Scientist: The target is the protein component of ribonuclease P from Actinomycetota, possibly one domain of it: MSDAASGATASVSACGLGPDAPSSRLVVARAVAASPRRAAPYTSLRRSSDIGMVRRIGIRRRVGGITTFVATGEPGLPRVAFVAGRAAGSAVRRNRAKRRMREAVRRAPLREGYDYVVTADGSVSEAPFATVVAWVQAALAEE

The starting design is a 65-residue minibinder: SRRRRFLREMFGNFLRAIEEMLREGEDKELLLRLGFRILRNMDRFGFDDRRIERRVERFIRRVRQ

Folding the sequences together gives this model.
Amino acid sequence: MSDAASGATASVSACGLGPDAPSSRLVVARAVAASPRRAAPYTSLRRSSDIGMVRRIGIRRRVGGITTFVATGEPGLPRVAFVAGRAAGSAVRRNRAKRRMREAVRRAPLREGYDYVVTADGSVSEAPFATVVAWVQAALAEE
Amino acid sequence: SRRRRFLREMFGNFLRAIEEMLREGEDKELLLRLGFRILRNMDRFGFDDRRIERRVERFIRRVRQ
């Protein structure tokens, strides 16, 4: 198994490695045998200038209440930002939308070397969670 | 291939965006970094497209003048 998450919770889903994602970061421990269910790890895209740049240069896709922006970034783990602006509603609803997007993204195959911005409108805090997962999966698909 | 089409769309969009930034008077040092970032990422992803490469090189020349 190519999963490197030794001792981590196992995943029964397909590995989170994306199609051309280099496995250099994930081909880490040769003796590690764990096969976790979870998608490949990612780090936070935190700087506002980086987030703004991805929104400006990235490929925009909208599915349901989710809009994603995807751009090539630096080598290594994918970086992700979750954004819920005023269109997503009150502060409570925005926080709920962010949590739901984080959970949905954990099931998505993010690709190494890419930066992602995942945004929500007001429907994301209200829709069934399975619907939000489907929106995120479709919005992050290459096709 | 679908991946080649995706990368072409991505780098094309990136280039259009920085060309617009140049027209808006964005900082030249930032624009140079972005232009070289396109070339570096094209190489890293194995994406070889001579038309896009020439446009990026022309962009870099414009910024330097």

Where does it sit?

Colleague: All structures and outcomes here are computed, with nothing measured. The binder's first helix lies along target Met53, Arg56, Ile57, Gly58 and Ile59, and reaches the strand residues Val70 to Thr72 and Tyr114. Its second helix also meets target Met53, Thr72 and Tyr114, plus the loop at Gly73 and Pro75.

Scientist: With that design as the current lead, what does F14V/R40G do?

Colleague: It ranks far worse, with no reliable binding pose. Binder Phe14, on the first helix, rests against target Ile57, while binder Arg40, on the second, only grazes target Glu74. Valine offers less nonpolar surface and glycine tends to loosen helices, so either could be responsible.

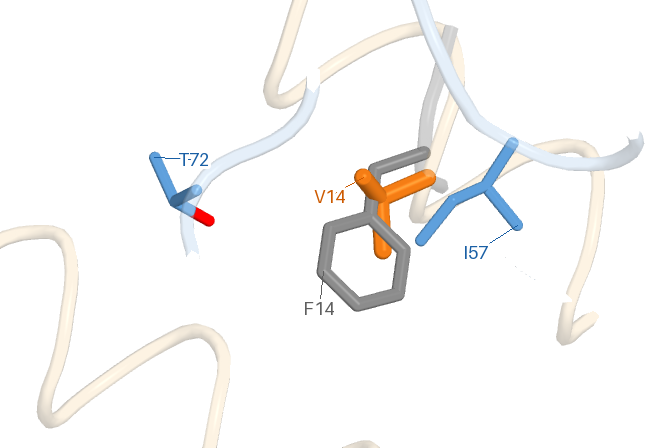
F14V beside target Ile57 and Thr72, with the old side chain gray, the new one orange and target residues blue. These views use one predicted model apiece and draw its polar contacts as dashes; the text follows the consensus of the predictions, so the two can differ.

Scientist: How about E24H/F45Y?

Colleague: That variant ranks far worse and cannot be placed with confidence. Binder Glu24, on the first helix, forms a salt bridge with target Arg56, which a mostly neutral histidine would probably forfeit. Binder Phe45, on the second, lies against target Thr72 and Tyr114, where an added hydroxyl may not fit.

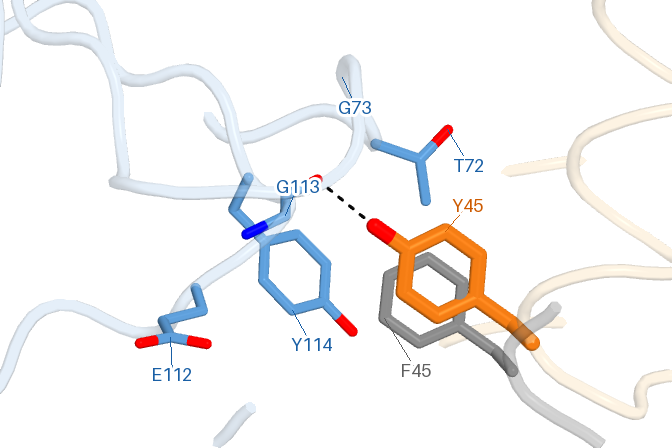
F45Y with target Thr72, Gly113 and Tyr114.

Scientist: And N13S/L34A?

Colleague: It ranks far worse, and its pose is uncertain. In the current lead, first-helix Asn13 hydrogen-bonds to the backbone of target Ile57 and Gly58, and second-helix Leu34 touches target Met53. The shorter replacements may fall short of those partners.

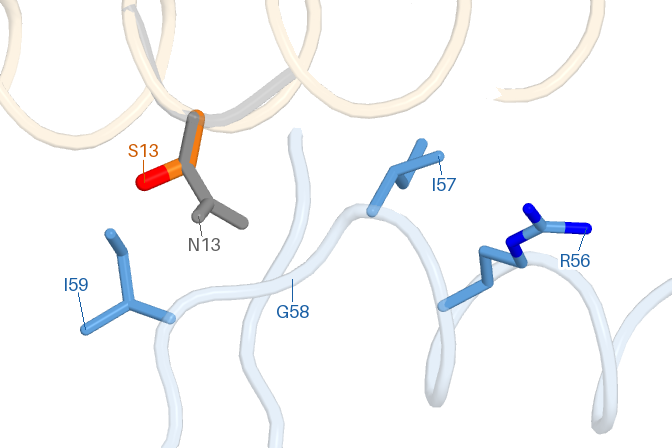
N13S laid onto the earlier pose, near target Ile57 and Gly58.

Scientist: What happens with F11Q/F45I?

Colleague: The pair ranks far worse, leaving no dependable pose. These binder phenylalanines meet target Thr72 from different helices. Polar glutamine and smaller, branched isoleucine plausibly make a poorer cover for that strand than the broad rings.

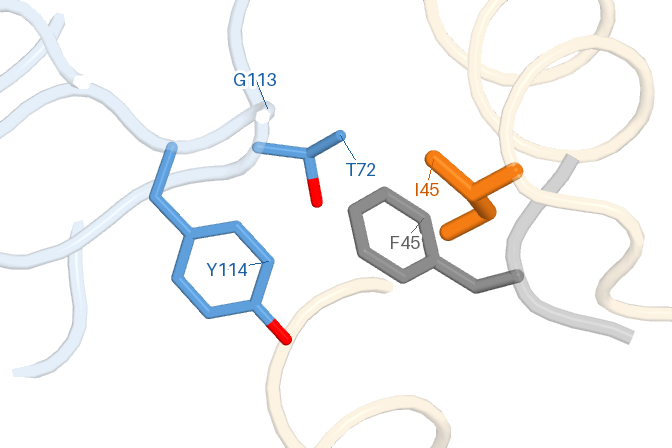
F45I near target Thr72, Gly113 and Tyr114.

Scientist: What about R37Y/F45Y?

Colleague: This ranks far worse too, without a trustworthy placement. Binder Arg37, on the second helix, hydrogen-bonds to the backbone of target Thr72, a geometry that stiffer tyrosine may not reproduce. F45Y recurs here, which makes it suspect, though it is not isolated.

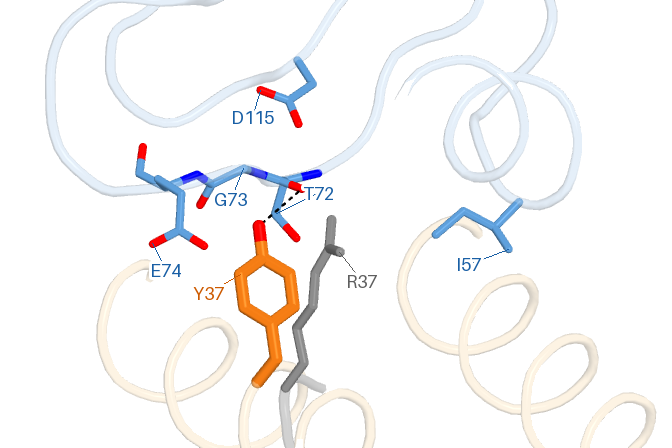
R37Y among target Thr72, Gly73 and Glu74.

Scientist: How does E20N/R37W fare?

Colleague: It ranks far worse, and no clear pose emerges. First-helix Glu20 of the binder only brushes target Arg56, so I suspect the bulky tryptophan, which may sacrifice arginine's backbone bond. Losing a negative charge near target Arg56 could also matter.

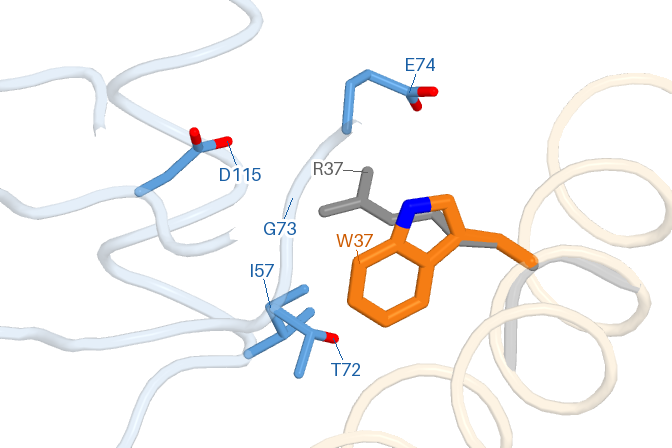
R37W laid onto the earlier pose, near target Thr72, Gly73 and Glu74.

Scientist: And E9D/F11Y?

Colleague: It ranks about the same, so the current lead stays. Binder Tyr11 hydrogen-bonds to target Thr72 where phenylalanine simply packs, while the shorter Asp9 nearly loses Glu9's contact with target Ile59. Elsewhere, binder Glu20 gains a salt bridge to target Arg56, but binder Met10 leaves target Val70 and Tyr114, and Asn13 loses its bond to target Gly58. Gains and losses may cancel.

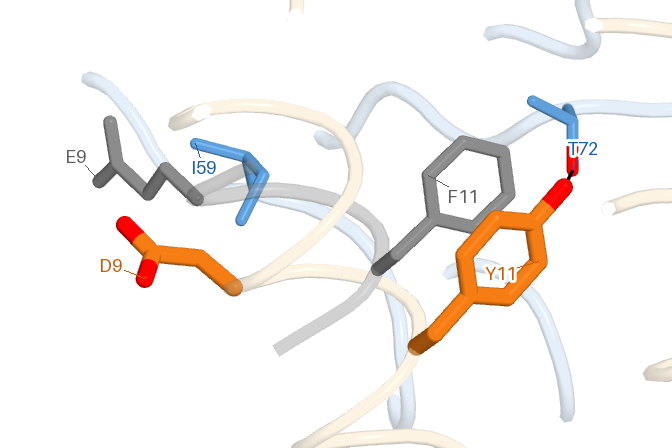
E9D/F11Y with target Ile59 and Thr72.

Scientist: What does R3E/F11M give?

Colleague: A variant that ranks worse. Binder Arg3, early in the first helix, has no steady partner, whereas Glu3 forms a salt bridge with target Arg111. But binder Met11 scarcely reaches target Thr72, suggesting that the new charge pair cannot make up for the lost ring.

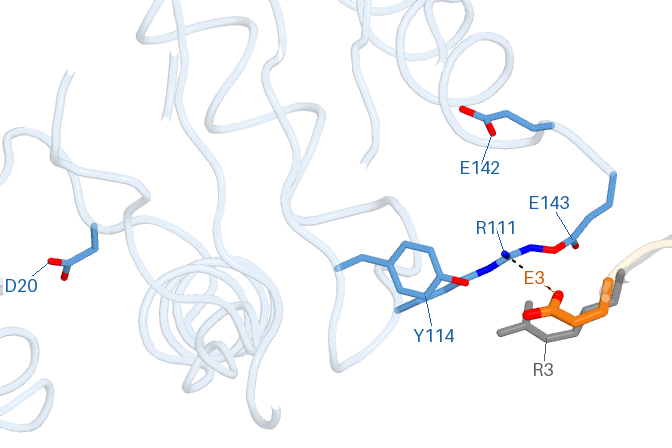
R3E with target Arg111, Glu142 and Glu143.

Scientist: What about R2Q/N13F?

Colleague: That ranks far worse, with its placement unresolved. Glutamine removes the positive charge of binder Arg2, which lies against target Glu143. Phenylalanine's side chain cannot supply the hydrogen bonds that binder Asn13 makes to the target backbone, a likely cost.

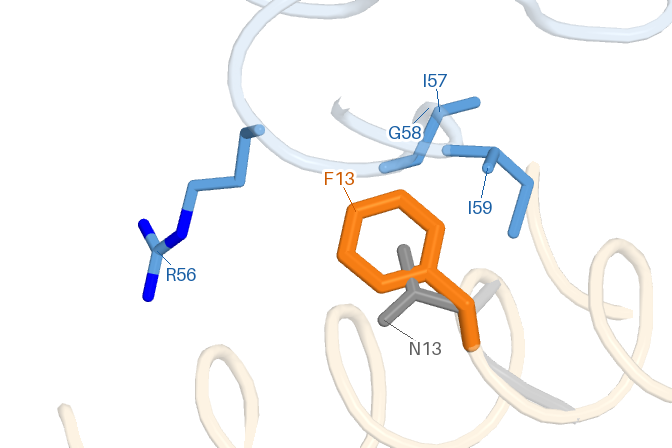
N13F laid onto the earlier pose, beside target Ile57 and Gly58.

Scientist: And M10L/M21I?

Colleague: This one ranks better and becomes the current lead. Binder Leu10 keeps methionine's contacts with target Ile59, Ala71, Thr72 and Tyr114, dropping Val70. Farther along the first helix, Ile21 keeps target Arg56 but loses Met53, and binder Phe45 gains target Gly113. Leucine may fill its largely nonpolar spot with less flexibility, but the contacts alone don't explain the gain.

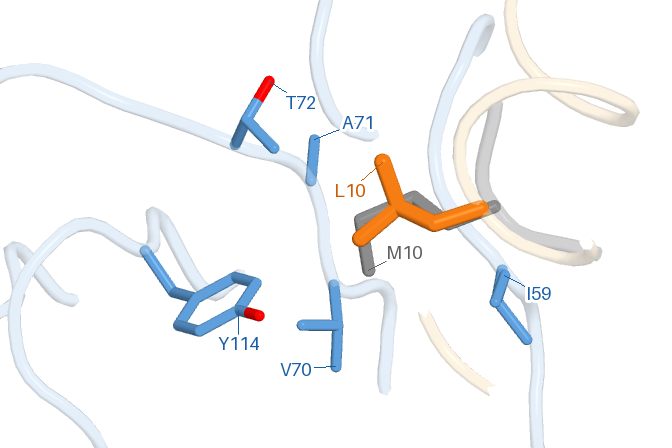
M10L among target Ile59, Val70, Ala71, Thr72 and Tyr114.

Scientist: From there, what does R2K/F11W do?

Colleague: It ranks far worse. Binder Lys2 touches target Glu143 without the salt bridge that Arg2 makes in the current lead, and Trp11 hardly meets target Thr72. Binder Leu10 loses target Tyr114, while binder Arg33 and Arg37 approach target Arg47 and Arg79, respectively. Looser packing and repulsion between positive charges may both contribute.

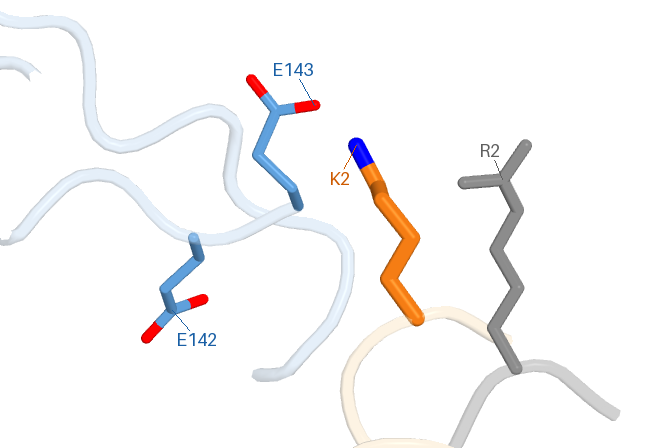
R2K near target Glu142 and Glu143.

Scientist: How about L10Q/F14L?

Colleague: The variant ranks far worse. Binder Gln10 retains target Ile59 and Ala71 but gives up Thr72 and Tyr114. Binder Leu14 still touches target Ile57, though neighboring Asn13 loses its bond to target Gly58. A polar amide probably suits this patch poorly, and the smaller side chain at 14 may add to the cost.

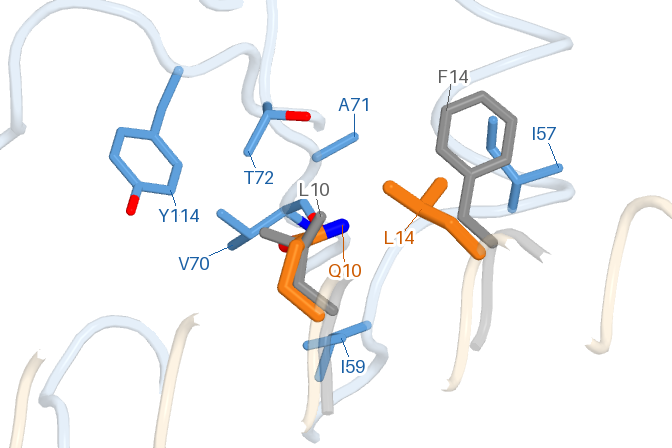
L10Q/F14L with target Ile57, Ile59, Thr72 and Tyr114.

Scientist: What comes of N41Q/F45H?

Colleague: It ranks far worse and lacks a credible pose. Binder Asn41, on the second helix, both hydrogen-bonds to and rests on target Thr72. Glutamine's extra length could misplace the amide, while histidine offers target Gly113 and Tyr114 a smaller, more polar ring than phenylalanine.

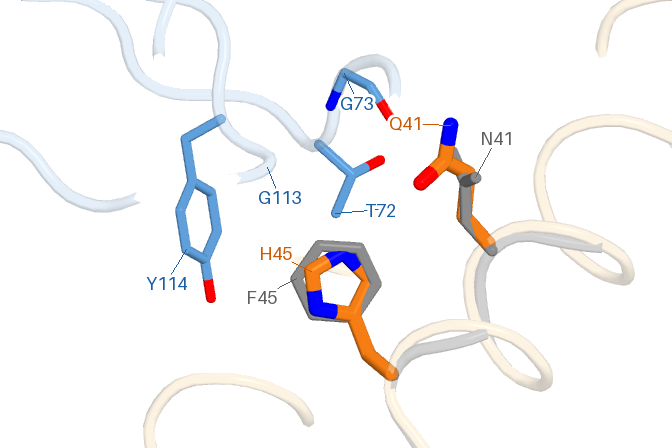
N41Q/F45H laid onto the earlier pose, near target Thr72, Gly113 and Tyr114.

Scientist: And L7V/L34A?

Colleague: These mutations rank far worse, leaving the pose in doubt. Binder Leu7, on the first helix, only skims target Tyr114. L34A fares badly with a different partner this time, hinting that leucine's reach to target Met53 matters, although valine could also destabilize its helix.

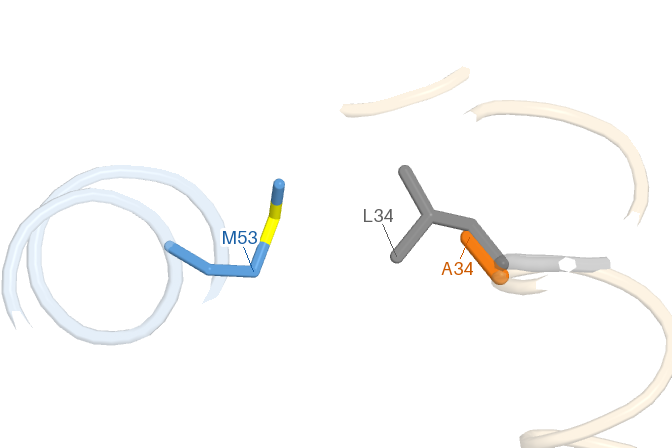
L34A laid onto the earlier pose, beside target Met53.

Scientist: What about L15I/I21M?

Colleague: It ranks better and takes over as the current lead. Binder position 15, on the first helix, has no steady target contact before or after, and the restored Met21 lies against target Arg56 as isoleucine does. The contacts don't account for the improvement.

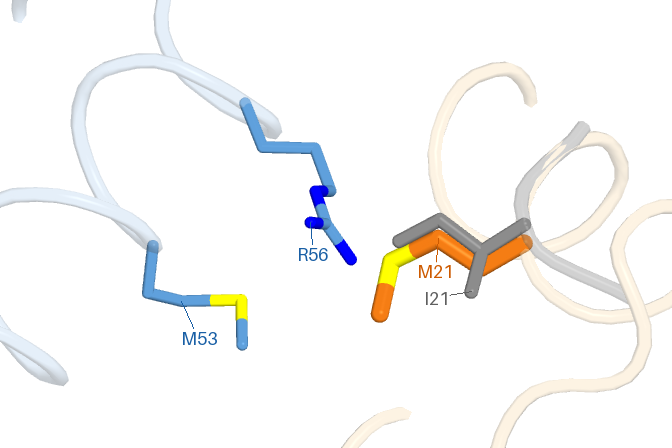
I21M with target Met53 and Arg56.

Scientist: How does F6I/A17F compare?

Colleague: It ranks far worse. First-helix Phe6 covers target Ile59, Tyr114 and Glu142, whereas Ile6 merely grazes Ile59. Binder Phe17 extends alanine's contact with target Ile57 to Met53 and Arg56, but the pose shifts. Binder Leu10 loses target Thr72 and Tyr114, and Asn13 loses its bond to target Gly58. Moving bulk along the helix may tip it away from the strands.

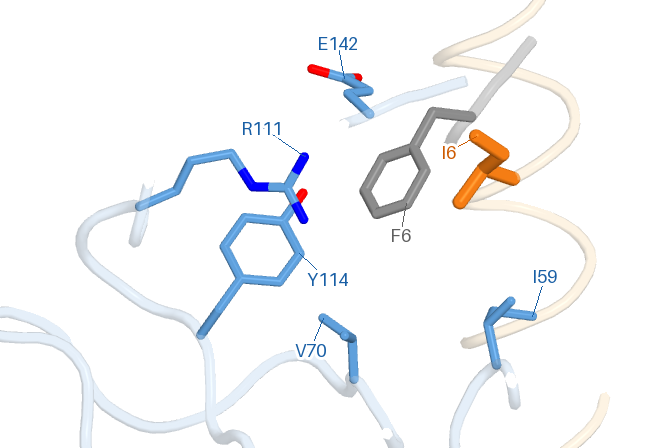
F6I near target Ile59, Tyr114 and Glu142.

Scientist: And N13V/A17V?

Colleague: That pair ranks far worse, with no convincing pose. Valine cannot replace the side-chain hydrogen bonds of binder Asn13, and at position 17 it may crowd target Ile57. Its branching close to the backbone is also unfavorable in helices.

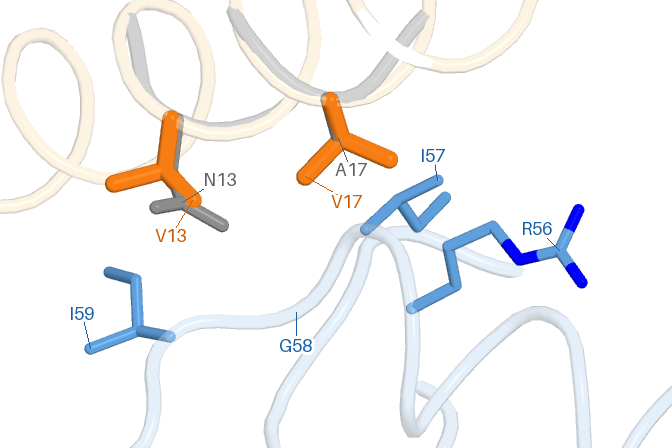
N13V/A17V laid onto the earlier pose, along target Arg56 to Ile59.

Scientist: What does L10M/F14L do?

Colleague: It ranks far worse and has no secure placement. In the current lead, Leu10 meets target Ile59, Thr72 and Tyr114, and Phe14 meets target Ile57. Since the starting design docks with Met10, losing the ring at 14 seems the likelier cause, though that is unproven.

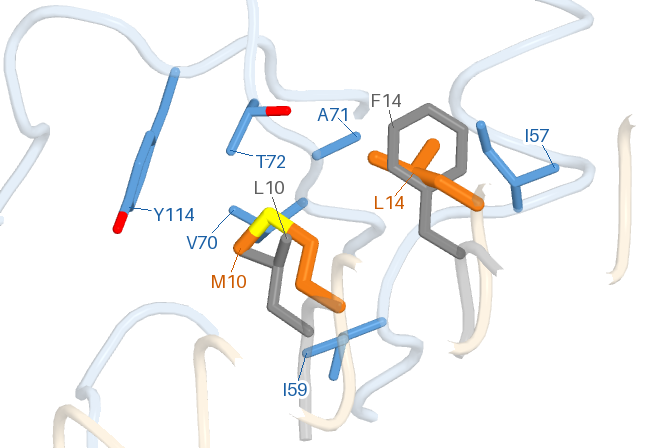
L10M/F14L among target Ile57, Ile59, Thr72 and Tyr114.

Scientist: How about A17S/N41D?

Colleague: The variant ranks better and becomes the current lead. Binder Ser17 keeps alanine's contact with target Ile57 and adds a hydrogen bond to the backbone of target Arg56. Binder Asp41, shaped much like asparagine, preserves the bond and packing with target Thr72. Serine's small hydroxyl is a plausible source of the gain, but aspartate's charge may contribute.

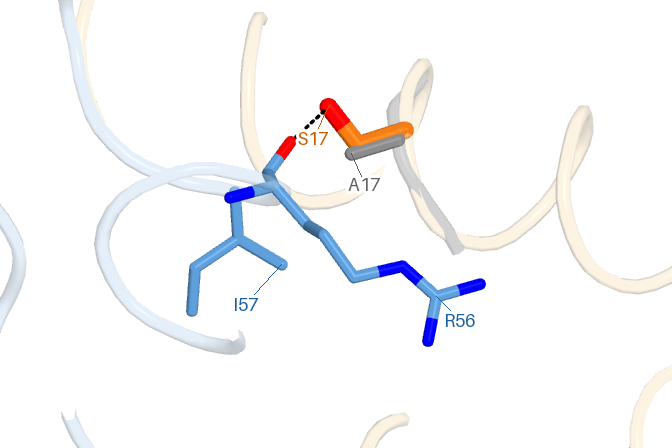
A17S beside target Arg56 and Ile57.

Scientist: Which design is best overall?

Colleague: That one, which carries M10L/L15I/A17S/N41D, ranks far better than the start and has a confidently predicted interface: SRRRRFLRELFGNFIRSIEEMLREGEDKELLLRLGFRILRDMDRFGFDDRRIERRVERFIRRVRQ

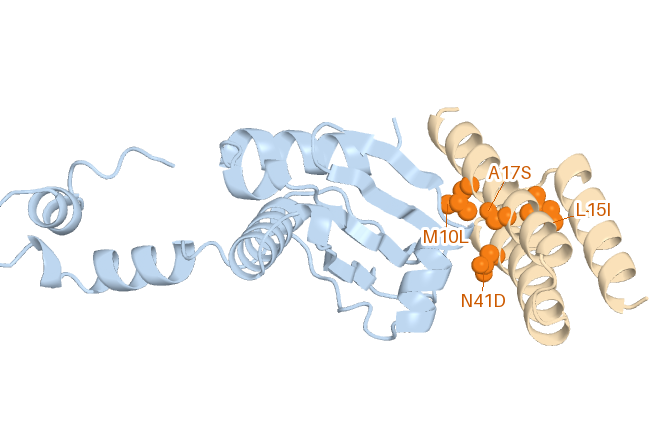
The final complex, with the target pale blue, the binder pale orange and side chains that differ from the start as orange spheres.

Scientist: So what does this target want from a binder?

Colleague: The mutations come in pairs, so preferences at single positions are inferences. The predictions favor a nonpolar binder face of Phe6, Leu10, Phe14 and Phe45 over target Ile57, Ile59, Thr72 and Tyr114, with binder Leu34 reaching target Met53. Binder position 11 suits phenylalanine and appears to tolerate tyrosine.

Around that face, they favor well-fitted polar groups: binder Asn13 and a small Ser17 bonding to the backbone of target Arg56 to Gly58, binder Arg37 and a short Asp41 or Asn41 at target Thr72, and binder Arg2 paired with target Glu143. They disfavor variants that shrink the aromatic side chains, make position 10 polar, put bulk at 17, or replace Asn13 or Arg37. A new contact seems to be worth little if it costs the established packing and backbone hydrogen bonds.